Biochemist: One lysine stands out in our target, a GrpB family protein from Mycobacteriaceae: it meets an aspartate and two phenylalanines of the starting 74-residue minibinder.

The target sequence is: MGDMPVEVVEYDPTWPHKFDEQRDELSHLLEPWLQSAIEHVGSTSVPGLAAKPIIDIAAPVTALHEARAAVSVLEQRTWCYWADDPNQTWRLWFLHPRPDARTHHLYLIPHDDPHLHELLAFRDHLRAHADVRHRYAALKTALAQEHRGNRNAYTAAKTEFVAEVLSMHGLQLQPRTAPC

The starting binder is: MSEEEFLLEIFLDFAEEFIEEAEKEGKKLTEEEKEEIKELAKIYAKAALFSDLDFLDFYISRNLLKEKVKELAR

Backbone model:
């Protein structure tokens, strides 16, 4: 739960294969809820990008209310549901094979949720633009060593990079909350 | 300090900022609601720490915390 000794490593060309292995099983397990192909997301989905060696998987599903039935199915296959994730308004998050030694993350996300599009747009942009990818890697390294520093600068660096990438795809994270 | 502690401080700063913004707009939050917001900020900091989605999860989590404050403030 609190054990996080996962270090950034150079890109490993076996990561796509590790994704494919889980995608094939997950496609069968999640068939009742899936609306489109399971996607490799996050930094391990970007060839040439140094990353923590965690395979991030996005599964586009029906509504989250309906997809909650998948929790028990996934938990029988060593996908550990994180019930305290504060982002449960748009995803269900699972860790595999154990929280303290995780190698994979699975996110069940409604197929029409804008966060899914943002994940894919962020990935696709980094795949297509080596200069942006290199800048991202450099920022990750610089900010990882900034544990005592200017919190405002840290926040600005992260949020401005994301906003820049998403704006190139006509996306900006806008609050979608109540008052509905 | 550790990355975990650093992110915790950042998200608690966000909670304070968003509470102050709501109160400056004339909206009200109870002390219990303010404590709920601070506890949520701690959990958002943990989510941002655990995720290899890193910058994107940080960006999303900050925005969602702000919206939760707006939801609670009346």
């Amino acid at each position: 739960m609190g054990d996080m000794p996962v270090e950034v490593v150079e890109y490993d060309p076996t990561w796509p294969h590790k994704f494919d292995e889980q995608r094939d099983e997950l496609s069968h397990l999640l068939e009742p809820w899936l609306q489109s192909a399971i996607e490799h997301v996050g930094s391990t989905s970007v060839p040439g990008l140094a990353a923590k060696p965690i395979i991030d998987i996005a599964a586009p599903v029906t509504a989250l209310h309906e997809a909650r039935a998948a929790v028990s199915v996934l938990e029988q296959r060593t996908w550990c549901y994180w019930a305290d994730d504060p982002n449960q308004t748009w995803r269900l998050w699972f860790l595999h094979p154990r929280p303290d030694a995780r190698t994979h993350h699975l996110y069940l996300i409604p197929h029409d949720d804008p966060h899914l599009h943002e994940l894919l747009a962020f990935r696709d942009h980094l795949r297509a633009h080596a200069d942006v990818r290199h800048r991202y890697a450099a920022l990750k390294t610089a900010l990882a060593q900034e544990h005592r520093g200017n919190r405002n600068a840290y926040t600005a660096a992260k949020t401005e990079f994301v906003a820049e990438v998403l704006s190139m795809h006509g996306l900006q994270l806008q609050p979608r909350t109540a008052p509905c | 300090m550790s990355e975990e502690e650093f992110l915790l401080e950042i998200f608690l700063d966000f909670a304070e900022e968003f509470i102050e913004e709501a109160e400056k707009e004339g909206k009200k939050l109870t002390e219990e609601e303010k404590e709920e917001i601070k506890e949520l900020a701690k959990i958002y900091a943990k989510a941002a720490l655990f995720s290899d989605l890193d910058f994107l999860d940080f960006y999303i989590s900050r925005n969602l915390l702000k919206e939760k404050v707006k939801e609670l403030a009346r």

How do they fit together?

Structural biologist: That is target Lys158, beside the binder's third helix and the loop preceding it. Binder helix 1 faces target Arg151 and Tyr154, while helix 2 covers target Trp82 and Pro86. All structures and binding effects here are computed, and none has been measured.

Biochemist: What does Y44V+Y59L do in the first trial?

Structural biologist: Predicted affinity is essentially unchanged, so the starting design remains the current lead. Binder Val44 still touches target Pro86, and binder Leu59 keeps the tyrosine's contacts with target Thr159, Val162 and Leu173. Neither aromatic ring seems essential.

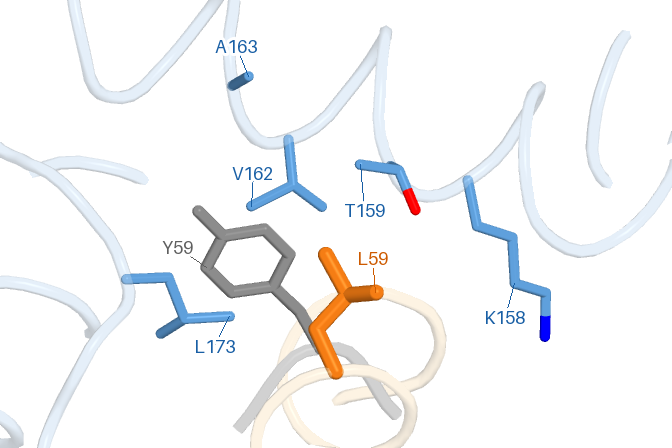
Y59L near target Thr159, Val162 and Leu173, with the old side chain gray, the new one orange and target residues blue. Here and below, any dashes link polar atoms that lie close in one sampled model; some don't hold up in repeat predictions, and the text doesn't count them.

Biochemist: And I10V+F50L?

Structural biologist: It is predicted to bind more tightly and becomes the current lead. In helix 1, binder Val10 keeps target Arg151 but loses Tyr154. In helix 2, binder Leu50 retains target Trp93 and a backbone hydrogen bond to Arg102, and adds Trp82. Leucine may fit these tryptophans better, though neither mutation is tested alone.

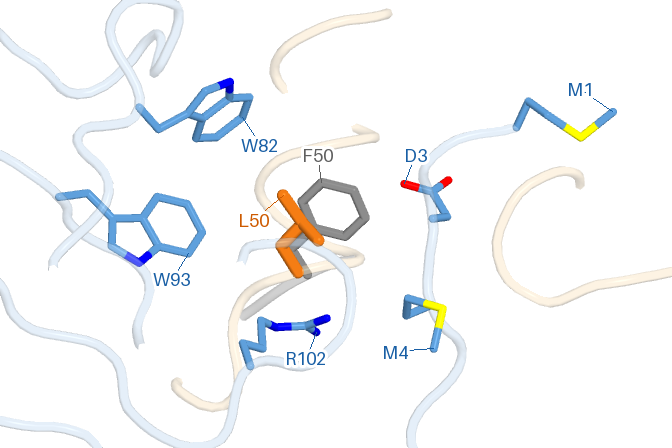
F50L beside target Trp82, Trp93 and Arg102.

Biochemist: What about F55A?

Structural biologist: Predicted affinity decreases. Binder Phe55, at the start of helix 3, nestles among target Tyr136, Leu139, Lys140, Leu143, Lys158 and Phe161. Alanine reaches only Tyr136 and Lys158, probably leaving this pocket underfilled.

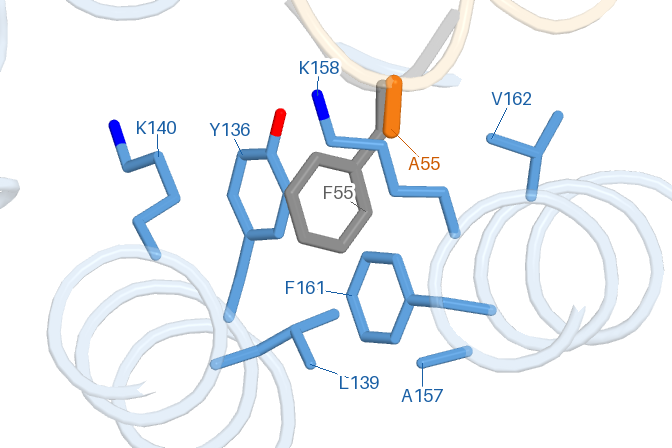
F55A among target Tyr136, Leu139, Lys158 and Phe161.

Biochemist: How does D52H+F55E fare?

Structural biologist: It comes out far behind in the prediction. Binder His52 removes a negative charge near target Asp56 and touches His105. Binder Glu55 hydrogen-bonds to target Tyr136 and pairs with Lys158, which loses its salt bridge to binder Asp54. The new polar contacts apparently cannot replace the ring's packing.

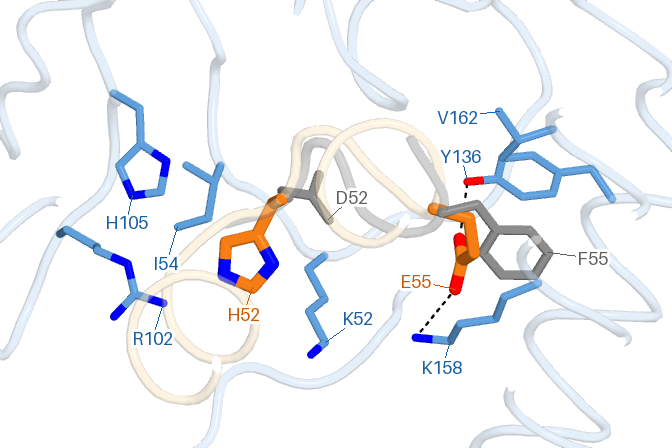
D52H+F55E with target Lys52, His105, Tyr136 and Lys158.

Biochemist: And F55Q?

Structural biologist: This is expected to be a much weaker binder. Glutamine hydrogen-bonds to target Tyr136 but loses Leu139, Leu143 and Phe161, among others. Even an uncharged polar group seems ill suited to that greasy pocket.

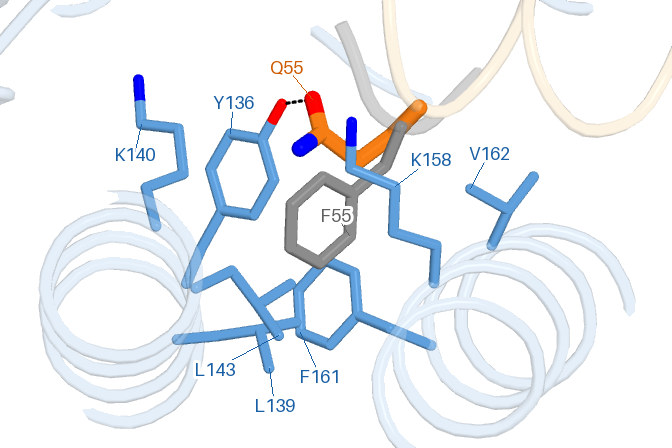
F55Q among target Tyr136, Leu139, Leu143 and Phe161.

Biochemist: What happens with M1L+S61Y?

Structural biologist: Predicted affinity decreases sharply. Beforehand, binder Met1 only grazes target His147, and binder Ser61 in helix 3 grazes target Asn87. The variant cannot be placed reliably on the target, so contacts offer no explanation.

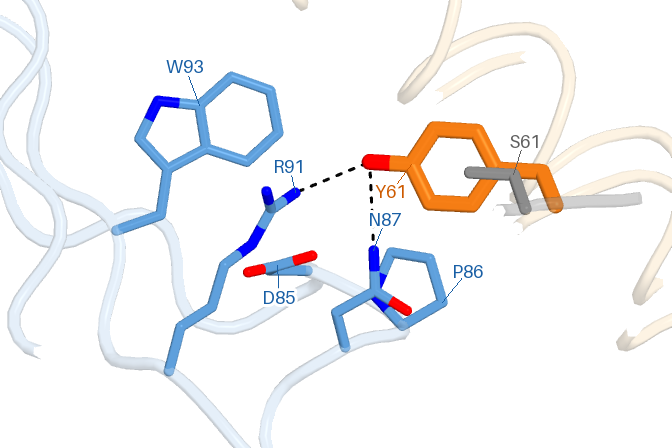
S61Y near target Pro86, Asn87 and Arg91.

Biochemist: What does F58T do?

Structural biologist: It is predicted to bind far more weakly. Binder Phe58, in helix 3, lies across target Tyr154, Thr155, Lys158 and Thr159. Threonine keeps only Lys158, and its hydrogen bond there seems a poor trade for the ring's broad coverage.

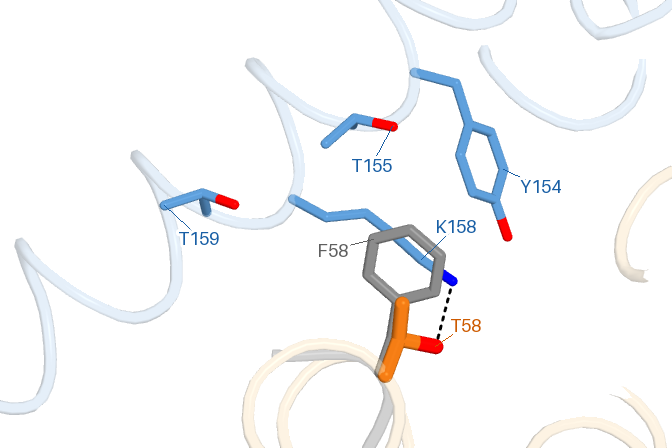
F58T against target Tyr154, Thr155, Lys158 and Thr159.

Biochemist: And F55E by itself?

Structural biologist: It falls far behind in the prediction. Glutamate again bonds to target Tyr136 and Lys158 while abandoning the pocket's hydrophobic residues. This mutation therefore suffices for a large predicted loss without D52H.

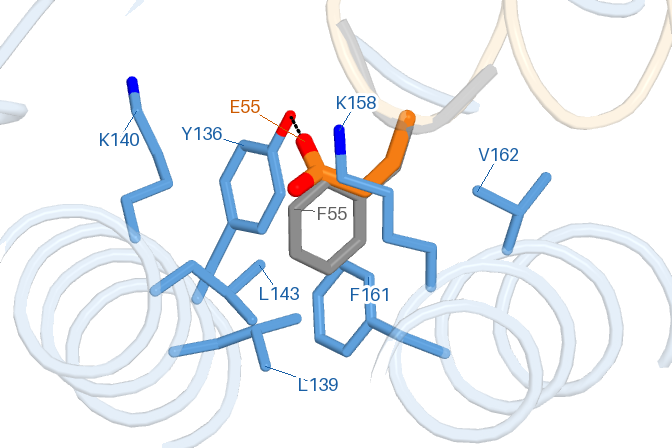
F55E among target Tyr136, Leu143, Lys158 and Phe161.

Biochemist: What about D52G?

Structural biologist: Predicted affinity increases, making this the current lead. Binder Asp52, in the loop before helix 3, touches target Lys52 and Ile54 but sits near the like charge of Asp56. Glycine makes only faint contacts, so the benefit plausibly comes from relieving repulsion or letting the loop turn more easily. Binder Tyr59 also picks up target Ala163.

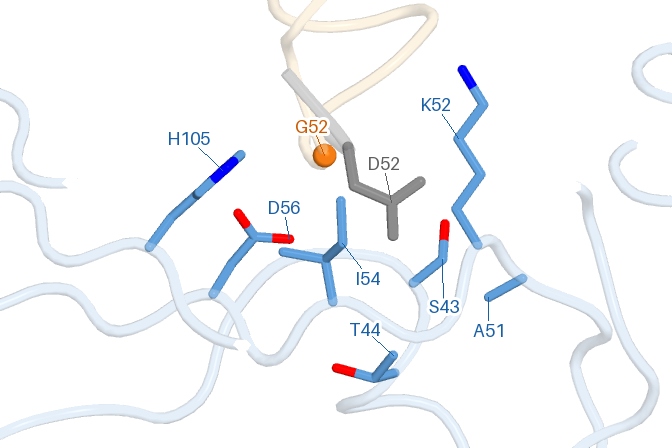
D52G near target Lys52, Ile54 and Asp56.

Biochemist: How about Y44F+S51A?

Structural biologist: The pair is expected to give a weaker binder. Binder Phe44 keeps target Pro86, while loop position 51 goes from skimming target Trp93 and His105 to touching Lys52. Each mutation removes a hydroxyl, but the contacts do not explain the loss.

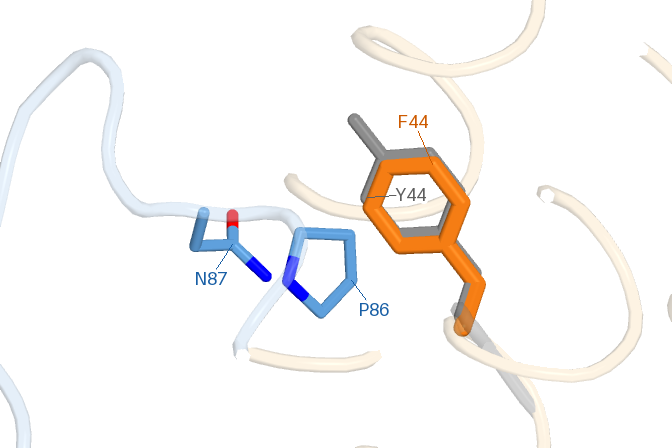
Y44F beside target Pro86 and Asn87.

Biochemist: And M1R+D54W?

Structural biologist: It is predicted to bind much more weakly. Binder Trp54 gains neighbors including target Val41, Phe122 and Tyr136, but forfeits the loop aspartate's salt bridges to target Lys140 and Lys158. Binder Arg1 hydrogen-bonds to the target backbone at Glu146 and His147, yet approaches positively charged Arg151. Either electrostatic change could hurt.

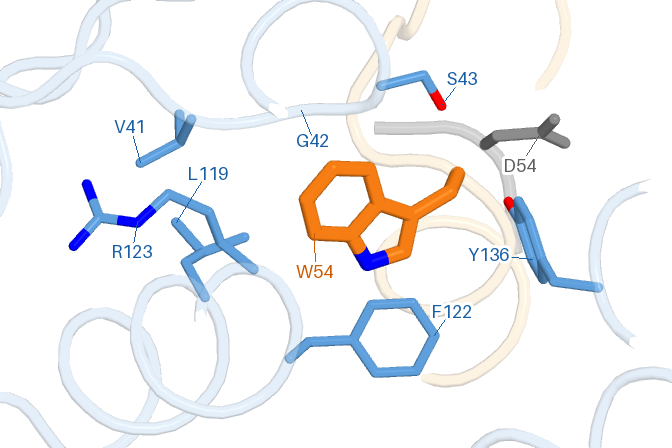
D54W near target Val41, Ser43, Phe122 and Tyr136.

Biochemist: What does F6I+L50Y give?

Structural biologist: That comes out behind in the prediction. Binder Phe6 in helix 1 spans target His147, Arg151 and Tyr154, whereas isoleucine reaches only Tyr154. Binder Tyr50 gains a hydrogen bond to the backbone of target Gly2 but loses Trp82. Lost packing at either site may be responsible.

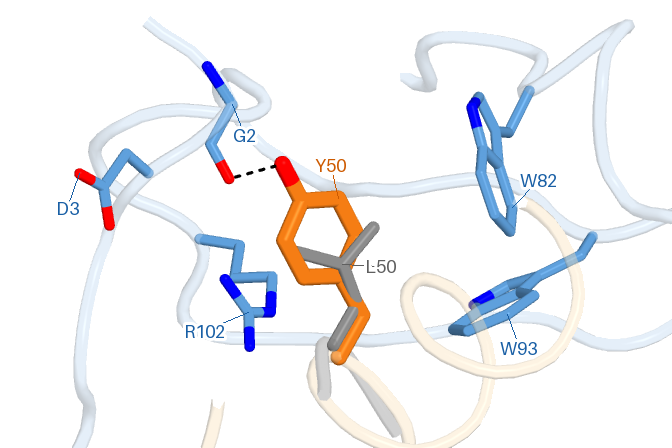
L50Y with target Gly2, Trp82, Trp93 and Arg102.

Biochemist: And E3S+Y59T?

Structural biologist: Predicted affinity decreases. Binder Ser3 gives up the glutamate's contact with target His147. Binder Thr59 keeps target Thr159 and Val162 and swaps Ala163 for Leu173. Threonine may cover this patch less fully or suit the helix poorly, but the mutations' effects cannot be separated.

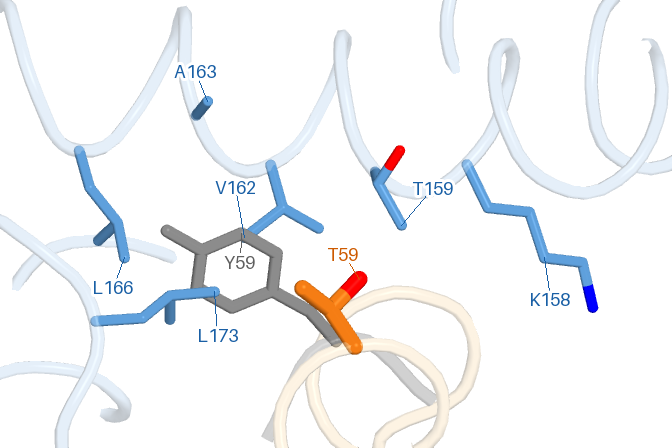
Y59T near target Thr159, Val162, Ala163 and Leu173.

Biochemist: What happens with D13S?

Structural biologist: The prediction is about level, and the current lead stays. Binder Asp13 in helix 1 forms a salt bridge with target Arg151, which serine hardly reaches. That bridge seems dispensable, perhaps because binder Glu9 also pairs with the arginine.

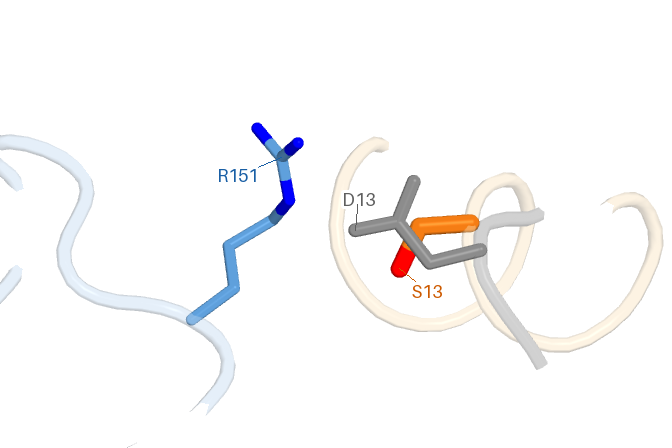
D13S beside target Arg151.

Biochemist: How does I43W+A48L fare?

Structural biologist: It comes out ahead in the prediction and becomes the current lead. Both positions lie in helix 2. Binder Ile43 touches only target Pro86, while tryptophan extends to Trp82 and Asp84 too, although binder Lys46 loses its contact with target Trp82. Position 48 makes no consistent target contact before or after. The broad indole is the likelier contributor, but leucine could help within the binder.

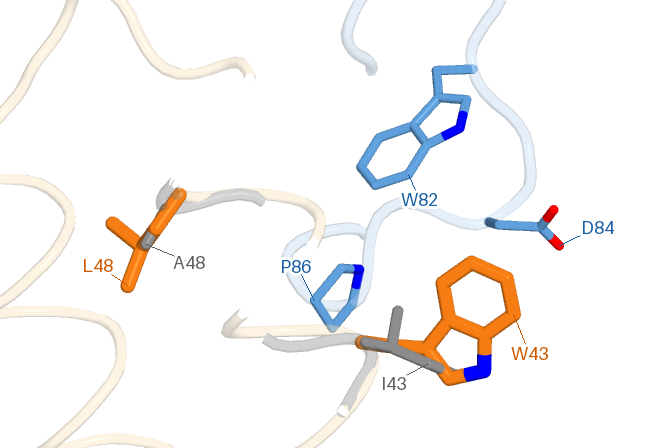
I43W+A48L with target Trp82, Asp84 and Pro86.

Biochemist: What about S51T+Y59T?

Structural biologist: This is expected to be a far weaker binder. The binder shifts on the target, with position 51 still making only glancing contacts. Position 59 loses target Thr159, Val162, Ala163 and Leu166, and binder Asp54 loses its bridge to target Lys158. Both trials containing Y59T fall behind, though neither isolates it.

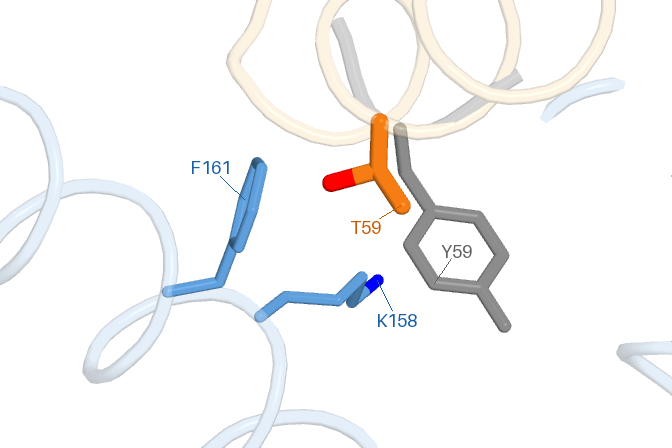
Y59T near target Lys158 and Phe161, with the old binder overlaid on the new pose.

Biochemist: And D54S+L64Q?

Structural biologist: Predicted affinity holds about steady, so neither mutation is kept. Binder Ser54 trades the salt bridge with target Lys158 for a hydrogen bond to Tyr136. In helix 3, binder Gln64 hydrogen-bonds to target Thr89, which leucine only brushes. These bonds may offset the lost bridge.

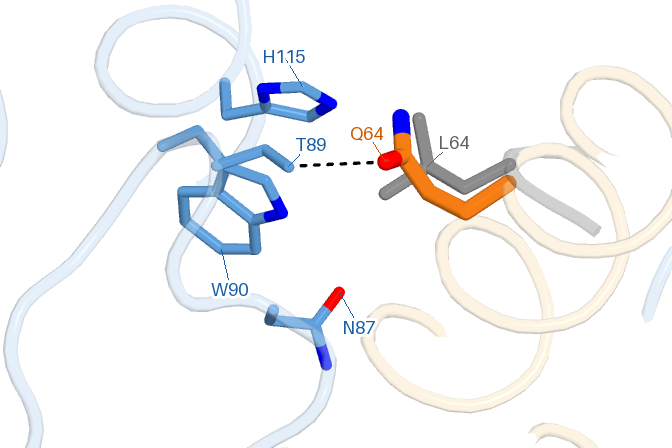
L64Q near target Asn87, Thr89, Trp90 and His115.

Biochemist: Which design is best overall?

Structural biologist: The one carrying I10V+I43W+A48L+F50L+D52G. It is predicted to bind far more tightly than the start, with a confidently modeled interface.

Its sequence is: MSEEEFLLEVFLDFAEEFIEEAEKEGKKLTEEEKEEIKELAKWYAKALLLSGLDFLDFYISRNLLKEKVKELAR

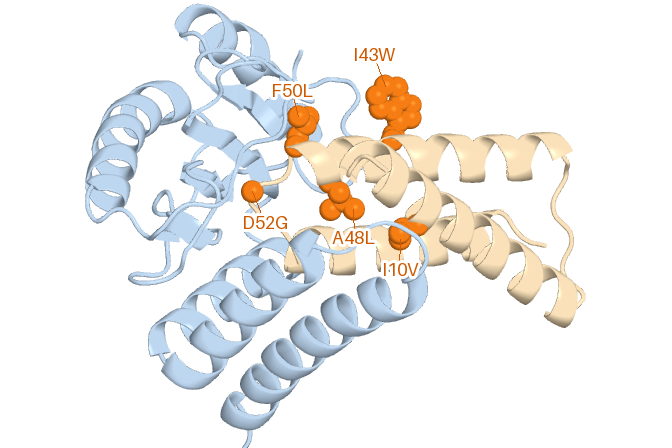
The final complex, with the target pale blue, the binder pale orange and side chains that differ from the start as orange spheres.

Biochemist: So what does this target want from a binder?

Structural biologist: The predictions favor two phenylalanines on helix 3: binder Phe55 in the pocket around target Tyr136 and Phe161, and binder Phe58 across target Tyr154 and Lys158. Binder position 59 appears to suit tyrosine or leucine against target Val162. Paired mutations point to binder Trp43 and Leu50 around target Trp82, and to keeping binder Phe6 against target Arg151.

Glycine is favored over aspartate at binder position 52, near target Asp56, while the salt bridges from binder Asp13 and Asp54 look negotiable. The predictions argue against small or polar replacements for the two phenylalanines, even when they add hydrogen bonds, and less certainly against threonine at binder position 59 or bulky rings at 54 and 61.